# Editing an antibody against a YqcC-like protein

The target is a YqcC-like domain-containing protein from Gammaproteobacteria, possibly just one domain of it. The site combines two loop stretches with neighbouring helices and mixes acidic side chains with aromatic and aliphatic ones. The binder is an antibody Fv.

Target sequence: MEKVEYQIADLLLAIETEMRRLALWGEQPPEPERLESLVPFCHDTLEFHQWLQWVFLPQMKRLLENGQTLPTECDIYPLAEYSFNQQPTDAAQLLTLILNFDRLISRNN

Starting design: VH: EVQLQQSGPELVKPGASVKMSCKASGYTSIFYQMHWVKQKPGQGLEWIGYIDPDNGKTKYNEKFKGKATLTSDKSSSTAYMELSSLASEDSAVYYCARATVGAFIDYWGQGTLVTVSA VL: NIMMTQSPSSLAVSAGEKVTMSCKSSQSVFLSVNNLNLLAWYQQKPGQSPKLLIYWASKRYSGVPDRFTGSGSGTDFTLTISSVQAEDLAVYYCHQMTAPQTFGGGTKLEIK

Computed backbone of the complex, before any changes:
Amino acid sequence: MEKVEYQIADLLLAIETEMRRLALWGEQPPEPERLESLVPFCHDTLEFHQWLQWVFLPQMKRLLENGQTLPTECDIYPLAEYSFNQQPTDAAQLLTLILNFDRLISRNN
Amino acid sequence: EVQLQQSGPELVKPGASVKMSCKASGYTSIFYQMHWVKQKPGQGLEWIGYIDPDNGKTKYNEKFKGKATLTSDKSSSTAYMELSSLASEDSAVYYCARATVGAFIDYWGQGTLVTVSA
Amino acid sequence: NIMMTQSPSSLAVSAGEKVTMSCKSSQSVFLSVNNLNLLAWYQQKPGQSPKLLIYWASKRYSGVPDRFTGSGSGTDFTLTISSVQAEDLAVYYCHQMTAPQTFGGGTKLEIK
Repeated sequence: MEKVEYQIADLLLAIETEMRRLALWGEQPPEPERLESLVPFCHDTLEFHQWLQWVFLPQMKRLLENGQTLPTECDIYPLAEYSFNQQPTDAAQLLTLILNFDRLISRNN
Repeated sequence: EVQLQQSGPELVKPGASVKMSCKASGYTSIFYQMHWVKQKPGQGLEWIGYIDPDNGKTKYNEKFKGKATLTSDKSSSTAYMELSSLASEDSAVYYCARATVGAFIDYWGQGTLVTVSA
Repeated sequence: NIMMTQSPSSLAVSAGEKVTMSCKSSQSVFLSVNNLNLLAWYQQKPGQSPKLLIYWASKRYSGVPDRFTGSGSGTDFTLTISSVQAEDLAVYYCHQMTAPQTFGGGTKLEIK
């Protein structure tokens, strides 16, 4: 149980590190209204990498810091793959990290 | 497997309120939203609103503001919808439905039939 | 609000035939930020709740037979069933998930 939480924390840090290497890490947050979109999950106001940086990573870090119950299903890889395959950026390593995250969260057997 | 189990049918009188439930099992809902959809007999589908069960944020179709109230209980993985001031036009099947981060609904509950009769 | 218009409202075909049905939106459902068409197709068999067939206009959901194909972009979308089978008797709904979400009126498919 604690070991899985440490593995998740390491993956979150690795995802951040890889996003920085790919120049996908913004220095300023999006304007607050872009985080409050009426479209589910901000698909009209945030690119996928902005959603990762400003919504996904903070929420997962908060769950870990607060010792809250971890999710038992996560399937963000298909969206990540679709998003990055439409870009010239070679995101293969980032996609591998995201796939590993989905698998680690969902392996709760 | 993911399942959305809704509460049973309701027979109610005009002017009353009803609160129905949707219990989610087979997943923990951090990156999903619970949507509610109305279907009158023999008619199409109409979106009511959604709730994010992690933070309780709701969004409503303007037509249902004041009619529907969405709540959730994270500890029981149960979402609720309350319909107020019931009238004959509120007779319908009401579905709960799970939306993914990809912005599509992947699972639907079995529906709760509400019948409003004088 | 975005109006979703489906056509035809109903049709009847023989098993094995190809079926094409249309869904048109009054405004684009393409989101350029992520290059997504937030359009899905649902199948509702008699007495059942809807089930997902297609998302993002053209991606087949897991377990959906490959005879179901979604296509289109922006405002014009098509669901095609390449060889209709008896179990395909249903009403088919398109659904856009830009804000606020709306469903089309449905296309009822009957098998002769």

All structures and binding effects here are computed, and none is measured. Numbering runs sequentially along each chain, without a standard antibody scheme. Each variant is built on and compared with the baseline, the best design so far, which is initially the starting design.

## 1. Heavy-chain position 102

Does heavy-chain G to R at position 102 favour or disfavour binding?

Prediction: It does neither, and the baseline stands.

In CDR-H3, glycine only grazes target H43. Arginine forms a salt bridge with target D75 and rests against P78. The cost of desolvating and ordering a long charged side chain may cancel that benefit.

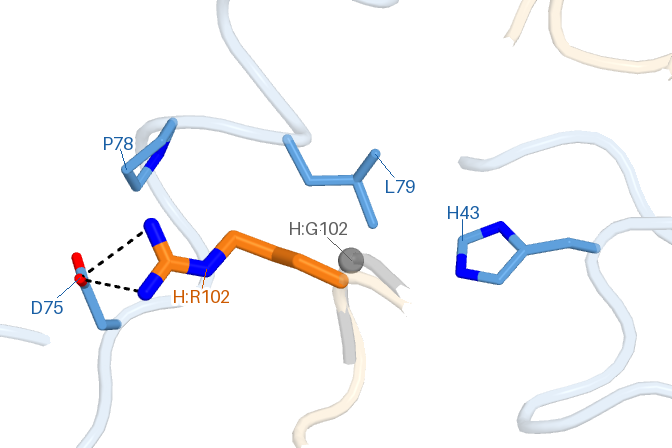
Heavy-chain G102R near target H43, D75, P78 and L79, with the old side chain gray, the new one orange and target residues blue. Each close-up shows one of several predicted models, with close polar atoms joined by dashes; the description keeps to bonds found in a majority of the models.

## 2. Heavy-chain position 31 and light-chain position 36

Is the variant with heavy-chain F to L at position 31 and light-chain L to F at position 36 the better binder?

Prediction: No, it is comparable, so neither edit is kept.

In CDR-H1, leucine retains target F56 and C74 but trades M60 for W51. In CDR-L1, phenylalanine adds target L79 to the existing contacts with H43 and Y82. Both positions stay hydrophobic, which may explain the tolerance, though opposing effects could also cancel.

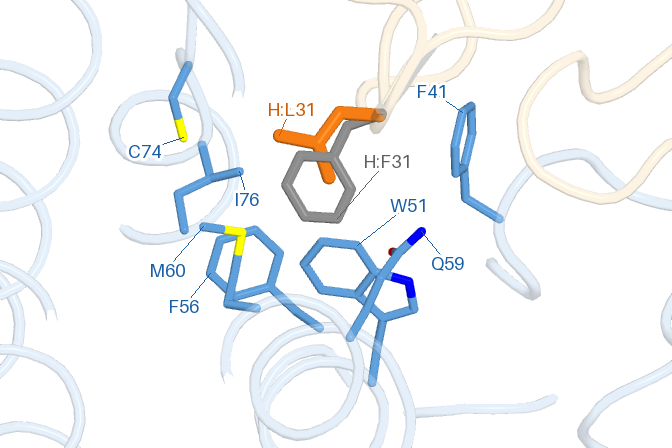
Heavy-chain F31L among target W51, F56, M60 and C74.

## 3. Light-chain positions 33 and 34

Does binding rise after light-chain V to A at position 33 and N to Q at position 34?

Prediction: No, it falls, and both edits are dropped.

In CDR-L1, valine lies against target D44, L46 and E47, whereas alanine reaches only E47. Asparagine hydrogen-bonds to the target backbone at H43, L46 and F48, and the longer glutamine loses the H43 bond while still touching that residue. Heavy-chain Y50 gains a bond to the backbone of target S37. Reduced packing, a poorer fit for the amide, or both could be responsible.

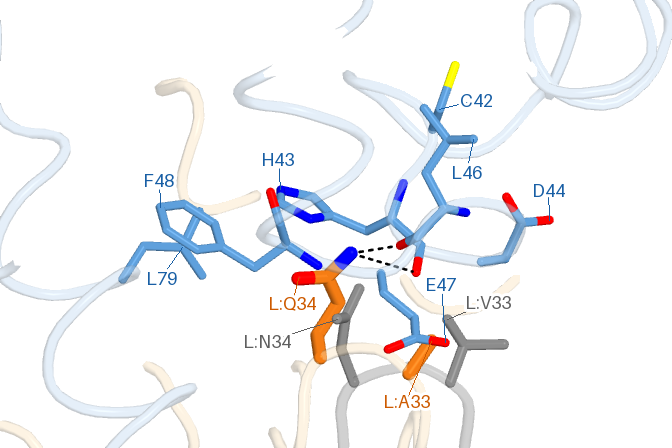
Light-chain V33A and N34Q beside target H43, D44, L46, E47 and F48.

## 4. Heavy-chain position 100 and light-chain position 34

Is heavy-chain T to I at position 100, with light-chain N to D at position 34, a gain, a loss or neutral for binding?

Prediction: A large loss, leaving the baseline unchanged.

The variant cannot be placed reliably on the target, so its contacts are unknown. The original CDR-H3 threonine only brushes target F41. Aspartate removes the side-chain donor used for backbone hydrogen bonds and would bring negative charge near target E47. That is a plausible cause, but the isoleucine may contribute.

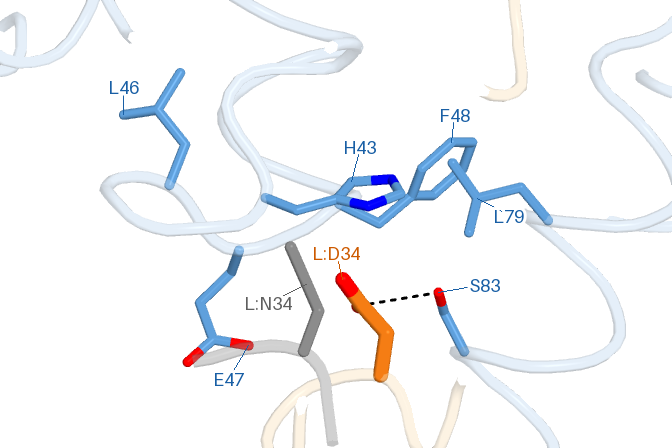
Light-chain N34D with target H43, L46, E47 and F48.

## 5. Heavy-chain positions 33 and 98

How does the variant with heavy-chain Q to V at position 33 and R to N at position 98 rank against the baseline?

Prediction: Far below it, so it is discarded.

No dependable binding geometry emerges. In the baseline, the CDR-H1 glutamine rests on target P40 and F41, and the CDR-H3 arginine forms a salt bridge with target E73. Both replacements are shorter and asparagine is uncharged, so two supports may fail together.

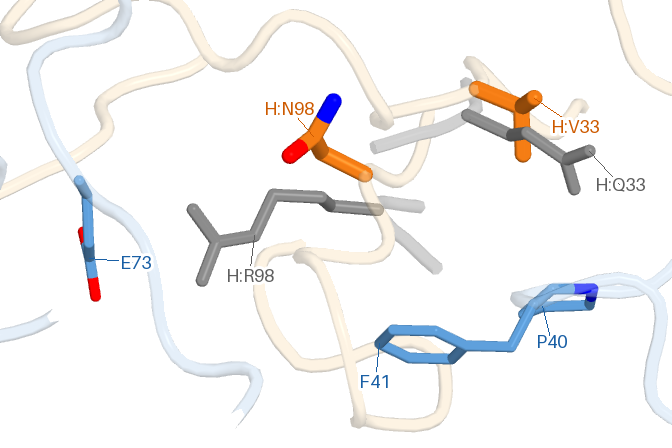
Heavy-chain Q33V and R98N with target P40, F41 and E73.

## 6. Light-chain position 34

Does light-chain N to F at position 34 favour or disfavour binding?

Prediction: It strongly disfavours binding and is rejected.

This edit alone leaves the placement of the antibody uncertain. Phenylalanine cannot reproduce asparagine's hydrogen bonds to the target backbone at H43, L46 and F48, and its ring is probably too bulky for this polar niche.

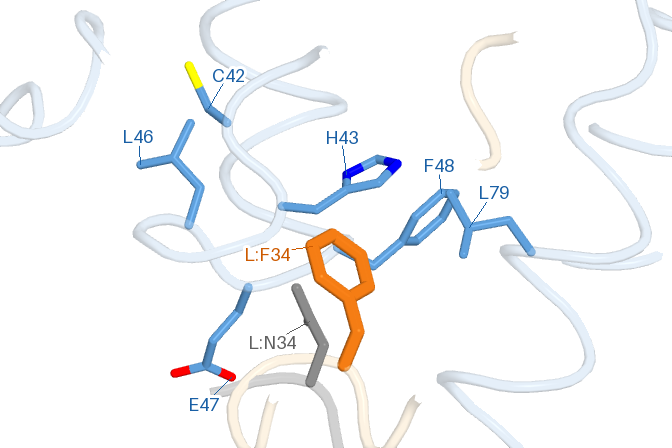
Light-chain N34F near target H43, L46, E47 and F48.

## 7. Light-chain position 34

Is the variant with light-chain N to S at position 34 the better binder?

Prediction: Yes, and it becomes the baseline.

Serine keeps the hydrogen bond to the backbone of target H43 and sits against that residue, giving up the bonds to L46 and F48 and the contact with E47. A tally of hydrogen bonds would not anticipate this result. Together with the glutamine, aspartate and phenylalanine variants, it suggests that a small, neutral donor fits most comfortably.

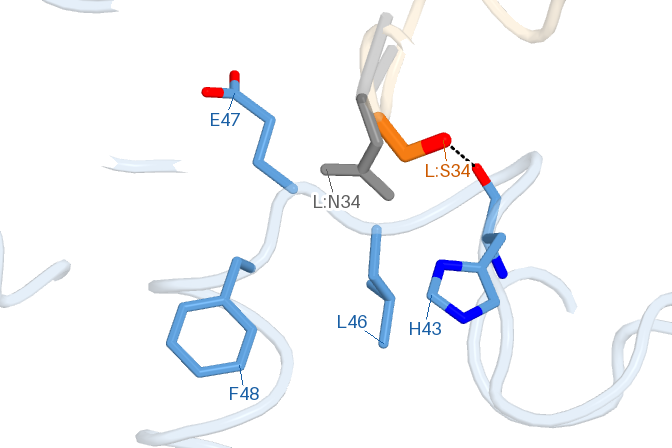
Light-chain N34S beside target H43, L46, E47 and F48.

## 8. Heavy-chain position 98

Does binding rise after heavy-chain R to L at position 98?

Prediction: No, it falls, so arginine stays.

The salt bridge with target E73 disappears, and leucine finds no lasting partner. Heavy-chain Y32 also stops packing against E73. Arginine thus seems to complement the acid and perhaps organise its surroundings, which also fits the loss in variant 5.

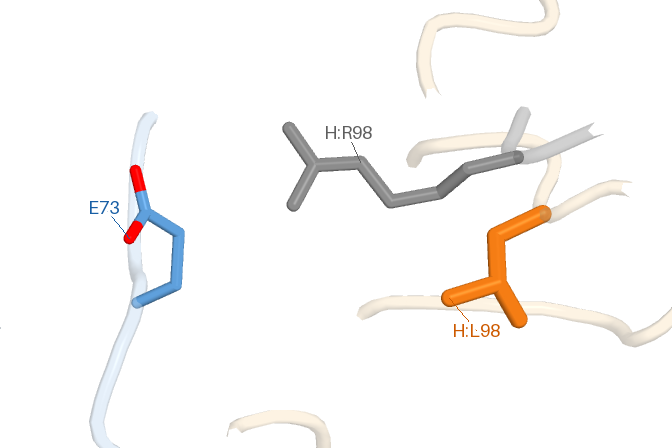
Heavy-chain R98L with target E73.

## 9. Heavy-chain positions 32 and 103

Is heavy-chain Y to N at position 32, with A to L at position 103, a gain, a loss or neutral for binding?

Prediction: A large loss, and neither edit is retained.

In CDR-H1, tyrosine lies against target E73, while asparagine merely skims F41. In CDR-H3, alanine hardly meets target P40 and H43, while leucine presses on both and on F41. Contacts shift nearby: heavy-chain S29 loses its bond to the target E73 backbone as heavy-chain T28 gains one, and heavy-chain F31 exchanges target P71 and C74 for Q59. The missing ring or crowding by leucine could be unsettling the fit.

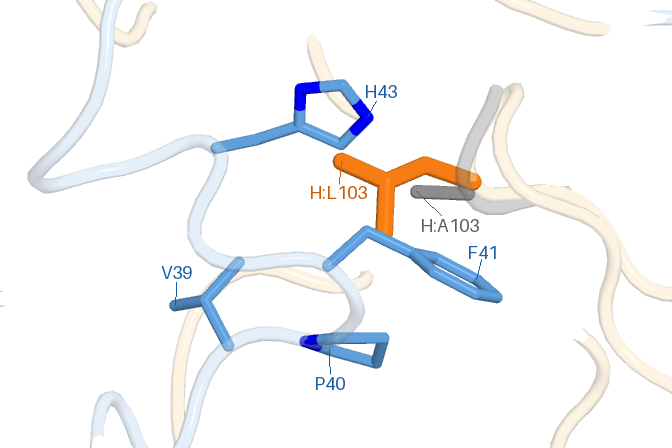
Heavy-chain A103L against target P40, F41 and H43.

## 10. Heavy-chain position 100 and light-chain position 33

How does the variant with heavy-chain T to L at position 100 and light-chain V to N at position 33 rank against the baseline?

Prediction: Far below it, so the baseline holds.

The complex is too uncertain to yield new contacts. The baseline valine covers target D44 through E47, and polar asparagine may suit that surface poorly. Leucine also enlarges a side chain that scarcely meets target F41. Both positions have appeared in earlier losses, but never alone, so the cause remains open.

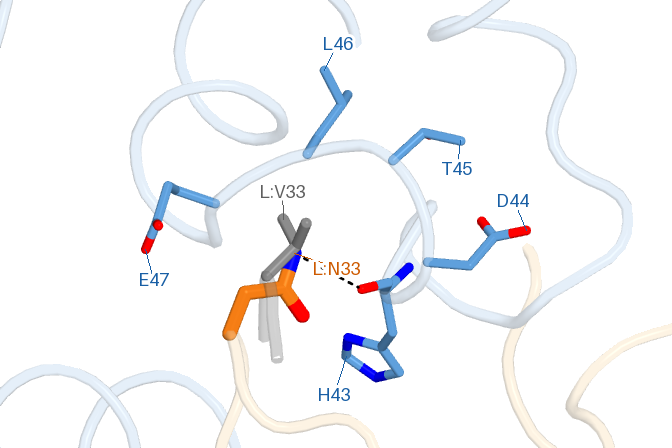
Light-chain V33N along target D44, T45, L46 and E47.

## 11. Light-chain position 99

Does light-chain A to G at position 99 favour or disfavour binding?

Prediction: It does neither, and alanine is retained.

Removing this CDR-L3 methyl group leaves only faint contact with target L38 and V39. Elsewhere, heavy-chain I30 gains target P71, while heavy-chain T28 and S29 each lose a bond to the target backbone. The methyl appears to contribute little overall.

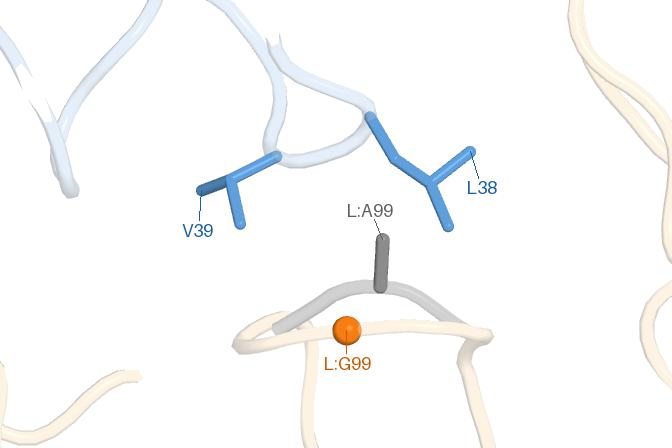
Light-chain A99G beside target L38 and V39.

## 12. Heavy-chain positions 29 and 103

Is the variant with heavy-chain S to G at position 29 and A to G at position 103 the better binder?

Prediction: Yes, and both edits join light-chain S34 in the baseline.

In CDR-H1, serine's hydrogen bond to the backbone of target E73 is lost, but heavy-chain T28 and I30 each form a backbone-to-backbone bond with that residue. Contact with target P71 passes from heavy-chain F31 to I30. At position 103, glycine only grazes target H43. Extra flexibility may let CDR-H1 align with the target loop, and relief of crowding in CDR-H3 may help, but neither edit is tested alone.

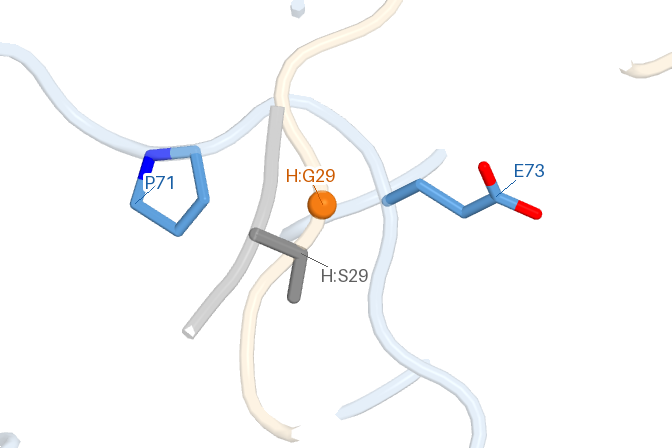
Heavy-chain S29G near target P71 and E73.

## 13. Heavy-chain positions 30 and 101

Does binding rise after heavy-chain I to L at position 30 and V to F at position 101?

Prediction: No, it falls, and both edits are dropped.

Leucine preserves the contacts with target P71, C74 and E73 and adds target M60, F101 and I105. In CDR-H3, valine nestles among target F41, W51, I76 and L79, with a backbone hydrogen bond to H43. Phenylalanine keeps all of this and adds packing with target H43 and F48. These richer contacts do not explain the decline, although an overfilled pocket is one possibility.

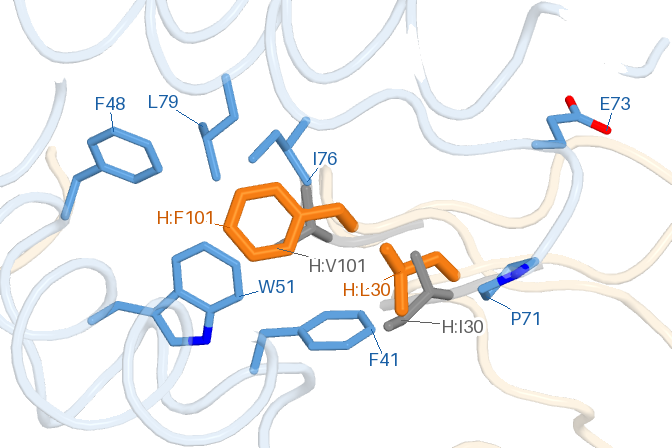
Heavy-chain I30L and V101F with target F41, F48, W51, P71, I76 and L79.

## 14. Heavy-chain position 105

Is heavy-chain I to M at position 105 a gain, a loss or neutral for binding?

Prediction: Neutral, so isoleucine stays.

Neither side chain at this CDR-H3 position consistently reaches the target. A conservative hydrophobic exchange away from the interface presumably leaves the loop much as it was.

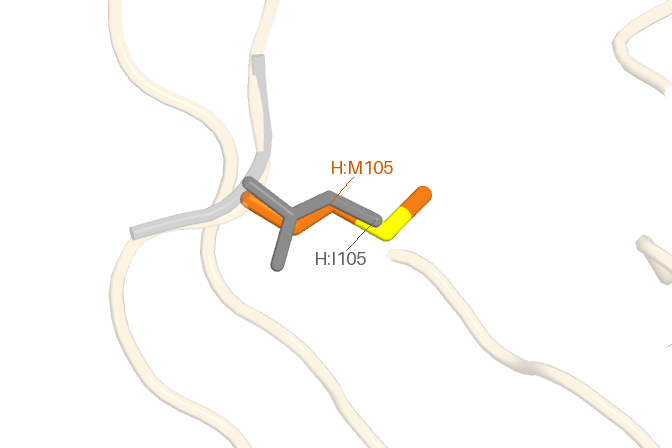
Heavy-chain I105M, with no target residue near enough to draw.

## 15. Heavy-chain positions 28 and 54

How does the variant with heavy-chain T to Q at position 28 and D to T at position 54 rank against the baseline?

Prediction: About level with it, so neither edit is adopted.

In CDR-H1, glutamine loses contact with target P71 but preserves the backbone hydrogen bonds to T72 and E73, which need no particular side chain. In CDR-H2, threonine gives up aspartate's hydrogen bond to target Q59. That bond seems dispensable, at least in this combination.

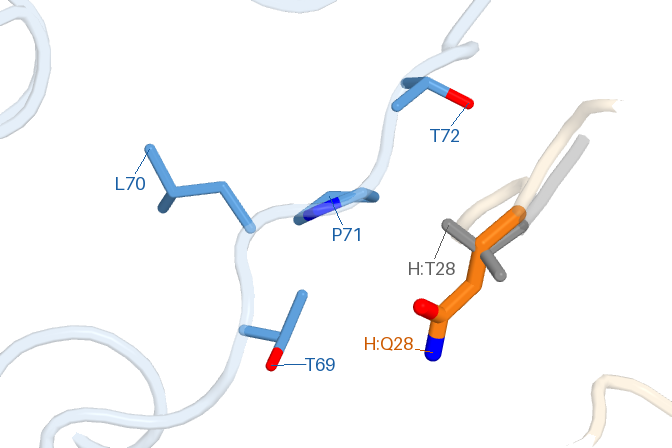
Heavy-chain T28Q beside target P71 and T72.

## 16. Heavy-chain positions 50 and 100

Does heavy-chain Y to V at position 50, with T to R at position 100, favour or disfavour binding?

Prediction: It disfavours binding, and the baseline stands.

In CDR-H2, valine loses tyrosine's contact with target P40. Arginine gains a salt bridge with target D75, but CDR-H1 rearranges: heavy-chain T28 loses bonds to target T72 and E73, heavy-chain G26 gains one to T72, and heavy-chain I30 moves from target P71 to Q59 and M60. The new charge pair apparently cannot offset the lost ring contact or this shift.

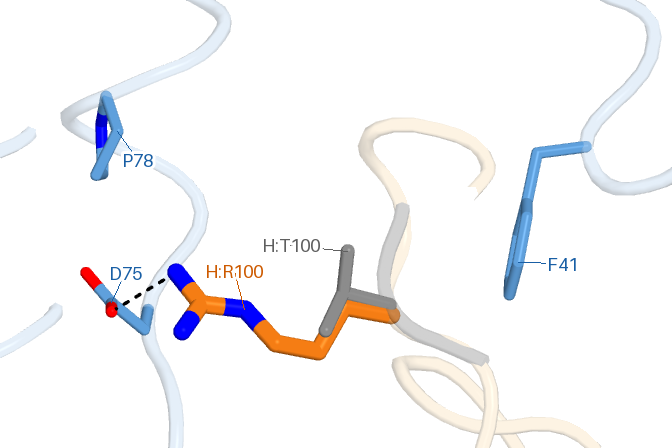
Heavy-chain T100R near target F41, D75 and P78.

## 17. Heavy-chain position 33 and light-chain position 34

Is the variant with heavy-chain Q to L at position 33 and light-chain S to N at position 34 the better binder?

Prediction: No, it is worse, and both edits are dropped.

Leucine touches target P40 and F41 just as glutamine does. Asparagine regains its bonds to the target backbone at L46 and F48. However, heavy-chain K57 loses its salt bridge with target E36, light-chain N35 its bond to target Q86, and light-chain M97 its contact with target P40. Undoing the gain of variant 7 probably contributes, while leucine's effect is unresolved.

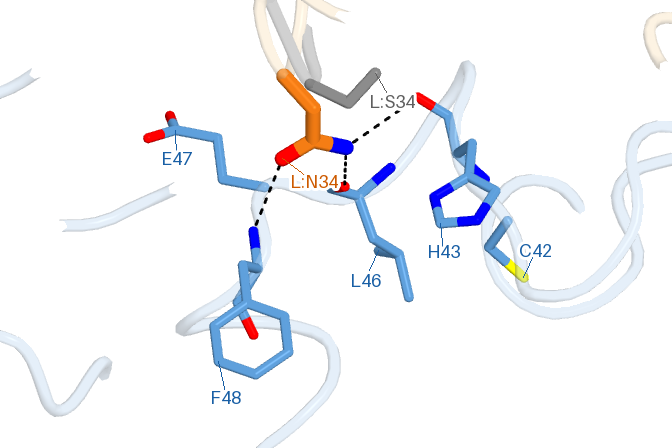
Light-chain S34N beside target H43, L46, E47 and F48.

## What this target wants

The best design is variant 12, carrying light-chain N to S at position 34 and heavy-chain S to G at position 29 and A to G at position 103. It is predicted to bind far better than the starting design, with a confidently modelled interface.

Final design: VH: EVQLQQSGPELVKPGASVKMSCKASGYTGIFYQMHWVKQKPGQGLEWIGYIDPDNGKTKYNEKFKGKATLTSDKSSSTAYMELSSLASEDSAVYYCARATVGGFIDYWGQGTLVTVSA VL: NIMMTQSPSSLAVSAGEKVTMSCKSSQSVFLSVSNLNLLAWYQQKPGQSPKLLIYWASKRYSGVPDRFTGSGSGTDFTLTISSVQAEDLAVYYCHQMTAPQTFGGGTKLEIK

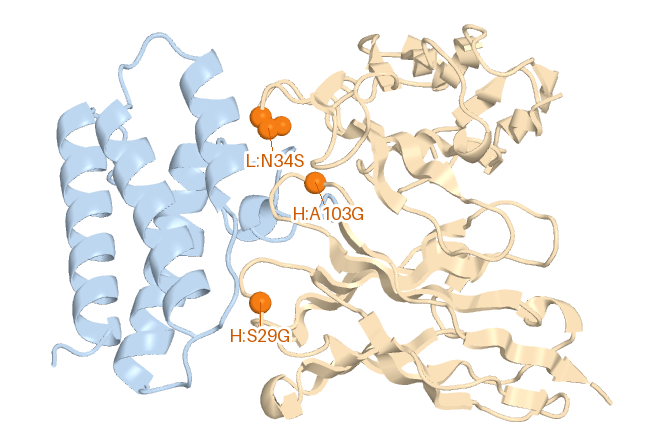
The final complex, with the target pale blue, the binder pale orange and side chains that differ from the start as orange spheres.

The clearest predicted preferences are a small, neutral hydrogen-bond donor at light-chain position 34, facing the backbone of target H43, and arginine at heavy-chain position 98, facing target E73. The predictions also favour the glycine pair at heavy-chain positions 29 and 103, with heavy-chain T28 and I30 bonding through their backbones to the target loop.

Hydrophobic contacts support the rest of the modelled interface: heavy-chain V101 among target F41, W51, I76 and L79, heavy-chain F31 against target F56 and M60, and light-chain V33 along target D44 to E47. Paired edits tentatively support keeping those two valines, along with heavy-chain Y32, Q33 and Y50.

The predictions argue against bulk at light-chain position 34 and against removing the charge at heavy-chain position 98. Less certainly, they discourage an acid at light-chain position 34 and larger side chains at heavy-chain positions 100, 101 and 103. Neither variant that adds a salt bridge to target D75 improves predicted binding, and the computed gains all come from variants with smaller side chains.